An asparagine on a helix of the target, an RNA recognition motif, sits at the center of this binding site, offering hydrogen bonds beside a patch of nonpolar side chains. The binder is a nanobody, numbered sequentially along its chain. Every structure here, and every gain, loss or tie, is a computational estimate rather than a measurement.

Target sequence: MQENNKLYVGNLPYTIDDDALANLFAGIEGVEVAEAKVIIDKFSGRSKGFGFVTVANDEMAQVAITAMNGKEVEGREIVVNIAKPMTNRDDRRPSGGGRQNYGRTYR

Starting nanobody: QVQLVESGGGLVQAGASLRLSCAASGSISDSYSNSMGWYRQAPGKQRELVAAIILKFDVINYADSVKGRFTISRDRAKNMVYLQMNSLKPEDTAVYYCNFRRFKKGKITTSWGQGTQVTVSS

Co-folded model of the target and the binder:
């Protein structure tokens, strides 16, 4: 059930918006970008310096990682890896029986 | 709206070099969402990426088959993009197209030139 076609892209220059993020990946041989989204701080309206790129399949995701991870963009070495799934099938709703993520311990 | 004209193609022998040029006219702005590039199409094959440059960043990508042999560059003042092609091989034979690509709200618009033929004989 895990999708391996969504990429986390970190250490982005703050000037990068959704369209620029899509553009960065669309120029890679063998990569088809389906969606790109930069995460914005709702309070300030500014980029948080990371986002997500969805490509057509998991093979394209690996091609994109190989091409872009560590690449310098405006003086920053960006980070590209497979995004963690937002929902895990062995996990219930965040509030409820079975607890969410493991290892949560109050001190 | 954006017009692109390629030049510099020709017939050469394997191992030779060529430099392609693409002149852009019309409204082009440097933007993180805009790119220019070179694609090529051999007879009976699909058009494929050769090299791309993202305008405001100058971030460059190459197809694996041309890495180390081809270099894309640009002259911002003249609205020109170049493709220096070294160590040419017969499999580089194709029509080479310049393109301009704009992303806006997830939508891609693409302008193409007419193409310039490159033929590499063995």
């Amino acid at each position: 059930m895990q999708e391996n076609n969504k990429l986390y892209v970190g250490n982005l220059p703050y000037t990068i918006d959704d369209d620029a993020l899509a553009n960065l990946f669309a120029g890679i041989e063998g990569v088809e970008v389906a969606e790109a989204k930069v995460i914005i701080d709702k309070f300030s309206g500014r980029s948080k310096g990371f986002g997500f790129v969805t490509v057509a399949n998991d093979e394209m995701a690996q091609v994109a990682i190989t091409a872009m991870n560590g690449k310098e963009v405006e003086g920053r070495e960006i980070v590209v890896n497979i995004a963690k799934p937002m929902t895990n099938r062995d996990d219930r709703r965040p509030s409820g029986g079975g607890r969410q993520n493991y290892g949560r311990t109050y001190r | 709206q954006v017009q692109l004209v390629e030049s510099g193609g020709g017939l050469v022998q394997a191992g030779a070099s060529l430099r392609l040029s693409c002149a852009a006219s019309g409204s082009i702005s440097d933007s993180y969402s805009n790119s220019m590039g070179w694609y090529r199409q051999a007879p009976g094959k699909q058009r494929e990426l050769v090299a791309a440059i993202i305008l405001k960043f100058d971030v460059i990508n190459y197809a694996d088959s041309v890495k180390g042999r081809f270099t894309i560059s640009r002259d911002r003042a003249k609205n020109m993009v170049y493709l220096q092609m070294n160590s040419l091989k017969p499999e580089d034979t194709a029509v080479y197209y310049c393109n301009f690509r704009r992303f806006k709200k997830g939508k891609i618009t693409t302008s193409w030139g007419q193409g310039t033929q490159v033929t590499v004989s063995s």

That asparagine, target Asn23, initially meets all three binding loops. CDR1 hydrogen-bonds to it, CDR2 extends from it across target Leu24 and Val73, and CDR3 lies along the helix from target Asp19 to Ala26. All mutations are in the nanobody.

## Step 1: Y32V+N34S+F103P

In CDR1, Tyr32 touches target Thr15 and hydrogen-bonds to target Glu74, and both it and Asn34 make backbone hydrogen bonds to target Asn23. Phe103 in CDR3 covers target Asp19, Ala22, Asn23 and Ala26. The variant is far inferior to the start by the score. No reliable pose emerges, possibly because two aromatic contacts disappear together.

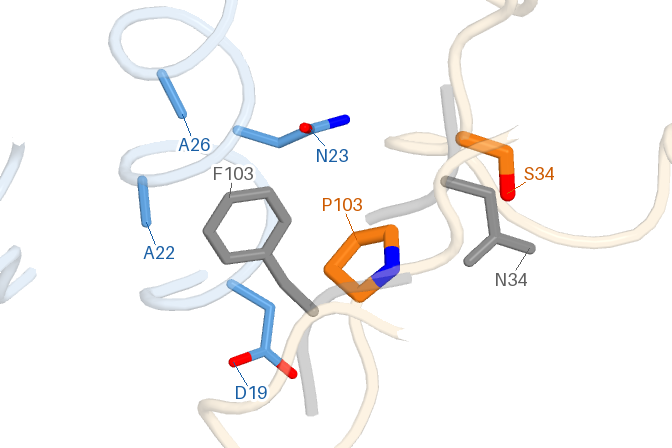
F103P and N34S near target Asp19 and Asn23, with old side chains gray, new ones orange and target residues blue. Throughout, dashed lines are the polar contacts of just the one model drawn; only those that persist from model to model count as bonds in the text.

## Step 2: Y32N+N61D

Tyr32 changes alongside CDR2's Asn61, which touches target Gly27 and hydrogen-bonds to target Lys71. Predicted binding is much weaker. Aspartate could in principle pair with the lysine, but the pose is too uncertain to explain the loss.

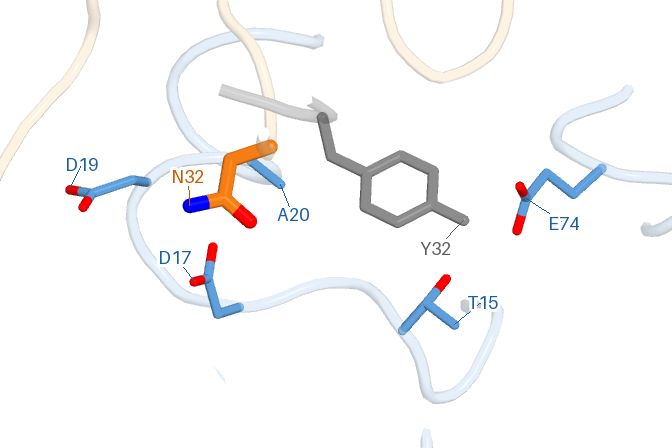
Y32N overlaid on the earlier pose, near target Thr15 and Glu74.

## Step 3: Y32I+S33Y

This pair removes the ring of Tyr32 and puts one in place of Ser33, which rests against target Asp19. The variant is about level by the score, and the start remains the running best. Ile32 keeps the backbone bond to target Asn23 and touches target Ala20, while Tyr33 hydrogen-bonds to target Asp17. Lost contacts with target Leu24, Gly27 and Glu29 may offset these gains.

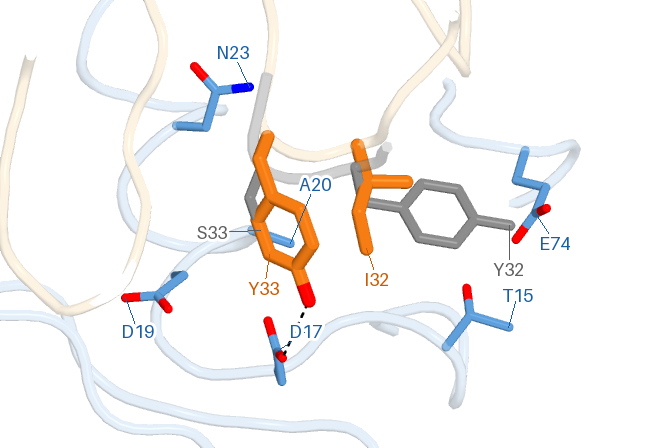
Y32I and S33Y with target Asp17, Asp19, Ala20 and Asn23.

## Step 4: L55M+R101K

Leu55 in CDR2 has no stable partner, and Arg101 in CDR3 leans on target Ala26. The variant is superior by the score and becomes the running best. Met55 also lacks a partner and Lys101 only grazes the alanine, so the contacts do not explain the gain.

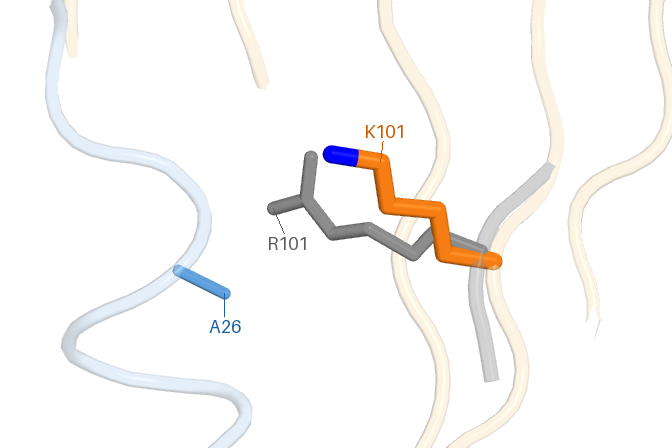
R101K beside target Ala26, with the old binder overlaid on the new pose.

## Step 5: I54D+F57Y

In CDR2, Ile54 lies against target Asn23 and Leu24, while Phe57 sits among target Ile16, Ala20, Leu24, Val73 and Glu74. Predicted binding is stronger, and both mutations are kept. Asp54 hydrogen-bonds to target Asn23, and Tyr57 retains much of the ring's packing while bonding to target Thr15. These polar additions may outweigh the contacts that Tyr32 loses.

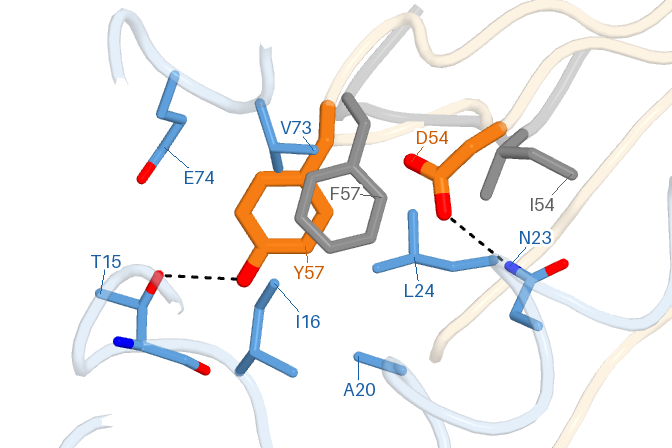
F57Y and I54D with target Thr15, Ile16, Asn23 and Val73.

## Step 6: N61T+F103Y+G106R

Asn61 now meets target Gly27, Ile28 and Lys71. Phe103 covers the helix, and Gly106 in CDR3 makes a backbone bond to target Asp19. This variant is expected to be a much weaker binder. It cannot be placed reliably, leaving the cause unresolved.

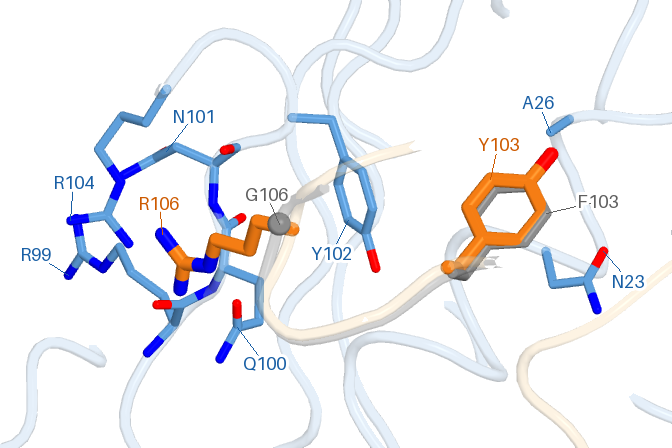
F103Y and G106R overlaid on the earlier pose, near target Asn23, Ala26 and Arg99 to Tyr102.

## Step 7: F103Y+K105R

The helix-covering Phe103 changes with its CDR3 neighbor Lys105, whose backbone bonds to target Asp19. By the score, the pair is far inferior. Both substitutions are chemically conservative, yet no dependable complex results.

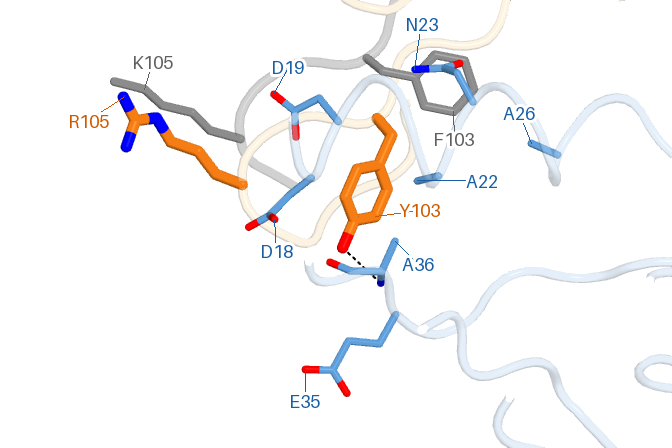
F103Y and K105R near target Asp19, Ala22 and Asn23.

## Step 8: R102N+F103Y

Arg102 in CDR3 makes no lasting contact, unlike Phe103 beside it on the helix. Predicted binding is far weaker than for the running best. With the pose uncertain, neither mutation can be singled out.

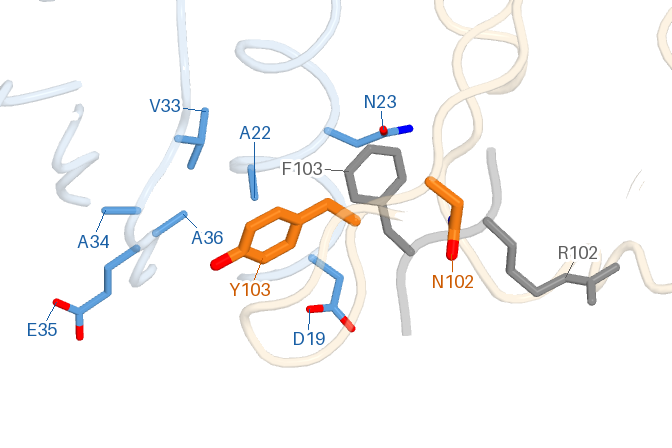
F103Y and R102N near target Ala22, Asn23 and Val33.

## Step 9: I60T+F103Y

Here Phe103 changes with Ile60 in CDR2, which makes a backbone bond to target Lys71. A much weaker binder is expected. Threonine could make the same backbone bond, but there is no trustworthy pose to show whether it does.

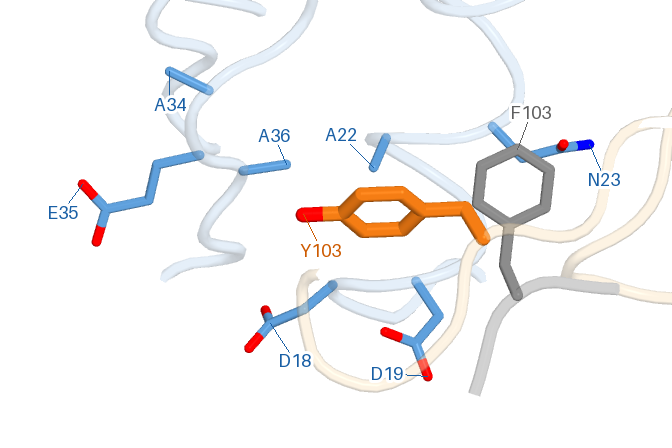
F103Y near target Asp19, Ala22 and Asn23.

## Step 10: S35V+R102N

Ser35 in CDR1 hydrogen-bonds to target Asn23, while Arg102 has no regular partner. The variant is far inferior by the score. Val35 touches the asparagine without bonding to it, and Asn102 merely brushes it. Asn34 and Asp54 lose their bonds to it too, suggesting that removal of the serine hydroxyl unsettles a polar network.

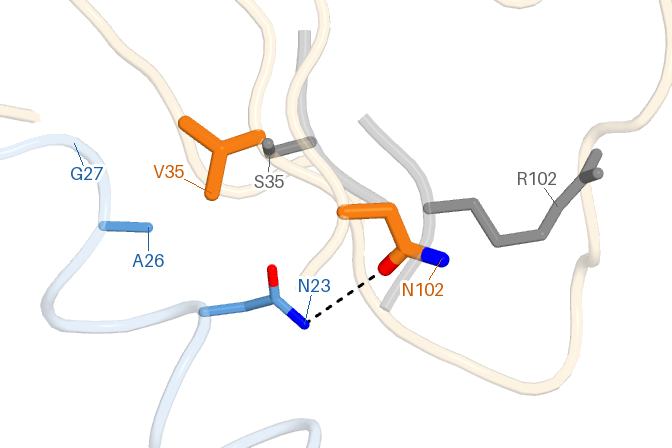
S35V and R102N with target Asn23, Ala26 and Gly27.

## Step 11: F103Y+I108L

Phe103 still covers target Asp19, Ala22, Asn23 and Ala26, whereas Ile108 in CDR3 has no persistent contact. Predicted binding is much stronger, making this the running best.

Tyr103 leaves target Asp19, makes a backbone bond to target Asn23 and reaches target Val33, hydrogen-bonding to its backbone. Framework Leu49 gains a backbone bond to target Glu29, and the CDR1 contacts rearrange. The new hydroxyl plausibly anchors the ring, but F103Y also appears in the heavy losses of steps 6 to 9. Its value therefore seems to depend on the accompanying mutations, even though Leu108 has no steady partner.

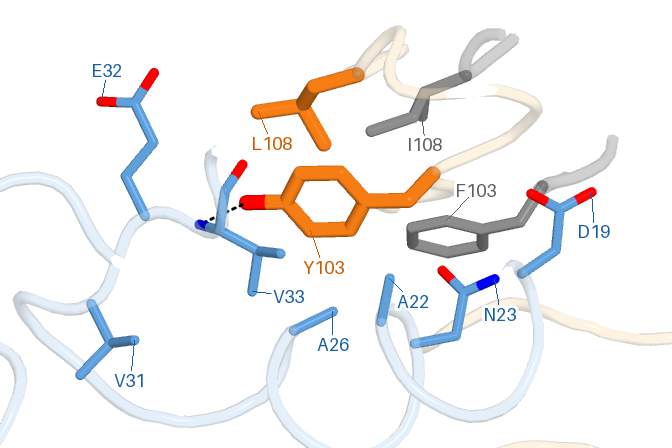
F103Y and I108L with target Ala22, Asn23, Ala26 and Val33.

## Step 12: Y57M+Y103H

Tyr57 fills the nonpolar patch and bonds to target Thr15, and Tyr103 spans the helix to target Val33. The result is far inferior by the score. Met57 preserves the packing but not the hydrogen bond, and His103 loses target Ala26 and Val33. The reach and hydroxyl of one or both tyrosines probably matter.

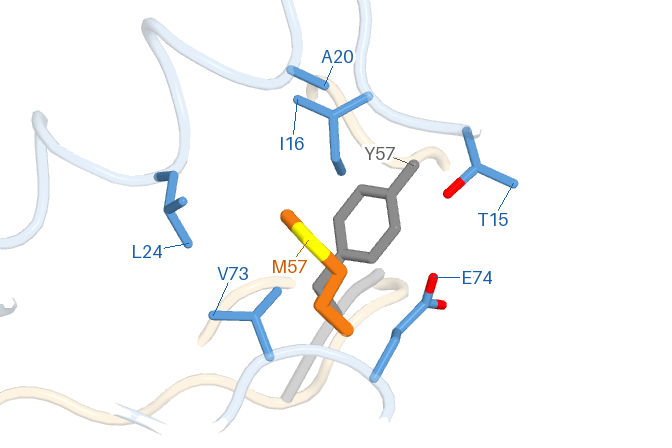
Y57M among target Thr15, Ile16, Leu24 and Val73.

## Step 13: S33P+D54P+G106D

Ser33 now makes a backbone bond to target Asn23. Asp54 only skims target Asn23 and Leu24, as Gly106 does target Asp19. Predicted binding is much weaker, with no reliable pose. The prolines may distort their loops, and Asp106 may repel the target aspartate.

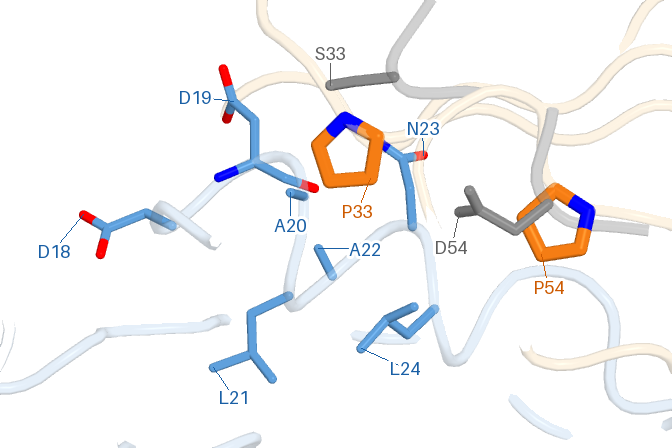
S33P and D54P overlaid on the earlier pose, beside target Asp18 to Leu24.

## Step 14: N34I+R102Y

Asn34 and Arg102 each make only glancing contact with target Asn23. The variant is expected to be a far weaker binder. Its placement is uncertain, and such light original contacts do not explain the drop.

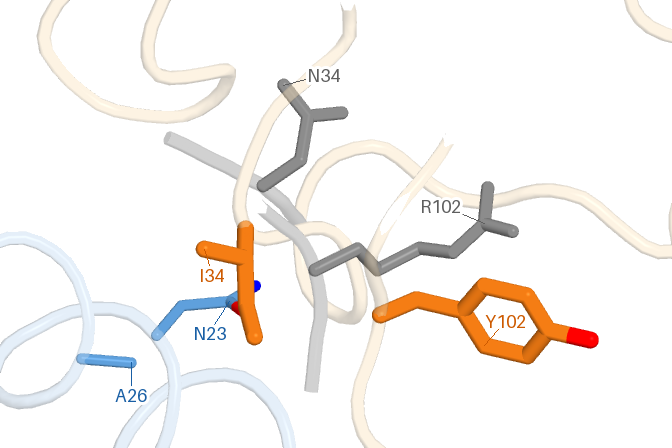
N34I and R102Y near target Asn23 and Ala26.

## Step 15: N34F+K56L+K105R

Asn34 brushes target Asn23, Lys56 in CDR2 has no stable partner, and Lys105 bonds through its backbone to target Asp19. This combination is superior by the score and is carried forward. Phe34 and Arg105 keep their predecessors' contacts, and Leu56 just reaches target Ala20. The benefit may be indirect, since Ser33 gains hydrogen bonds to target Ala20 and Asn23, and Tyr57 meets target Pro13.

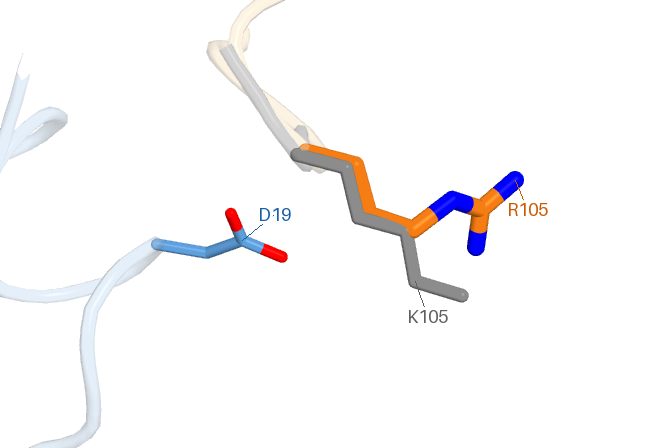
K105R beside target Asp19.

## Step 16: A52T+N61E

Ala52 in CDR2 rests on target Gly27, while Asn61 lightly touches target Gly27, Ile28, Ala67, Met68 and Lys71. Predicted binding is much weaker, so the running best stands. Thr52 bonds to the glycine's backbone and Glu61 forms a salt bridge with the lysine, but Leu49 loses its backbone bond to target Glu29. The new polar contacts may not repay that loss and the cost of shedding water.

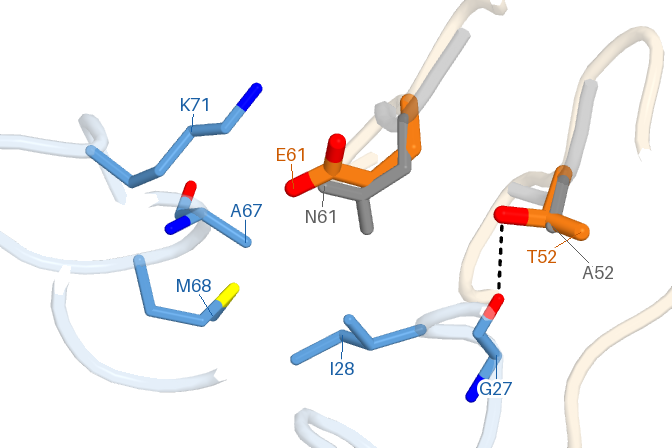
N61E and A52T with target Gly27, Met68 and Lys71.

## What the target wants

The best design comes from step 15 and is far superior to the start by the score, with a confidently predicted interface. It carries N34F+I54D+L55M+K56L+F57Y+R101K+F103Y+K105R+I108L.

Final nanobody: QVQLVESGGGLVQAGASLRLSCAASGSISDSYSFSMGWYRQAPGKQRELVAAIDMLYDVINYADSVKGRFTISRDRAKNMVYLQMNSLKPEDTAVYYCNFKRYKRGKLTTSWGQGTQVTVSS

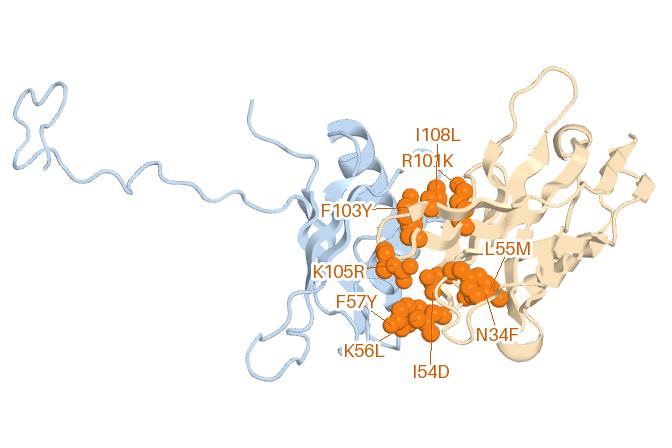
The final complex, with the target pale blue, the binder pale orange and side chains that differ from the start as orange spheres.

The predictions favor two tyrosine anchors, although neither is tested alone. Tyr57, with aliphatic Val59, covers the nonpolar patch around target Leu24 and Val73. Tyr103, accompanied by Leu108, lies across the helix and bonds to the backbone of target Val33. Near target Asn23, small polar side chains such as Ser33 and Ser35 appear suitable, while compact Ala52 fits against target Gly27. Backbone bonds from Leu49, Ile60 and Arg105 secure the edges at target Glu29, Lys71 and Asp19, respectively.

The predictions disfavor combinations that replace both tyrosines, put proline into the contacting loops, place valine at binder position 35 or alter Asn61, even when a new salt bridge forms.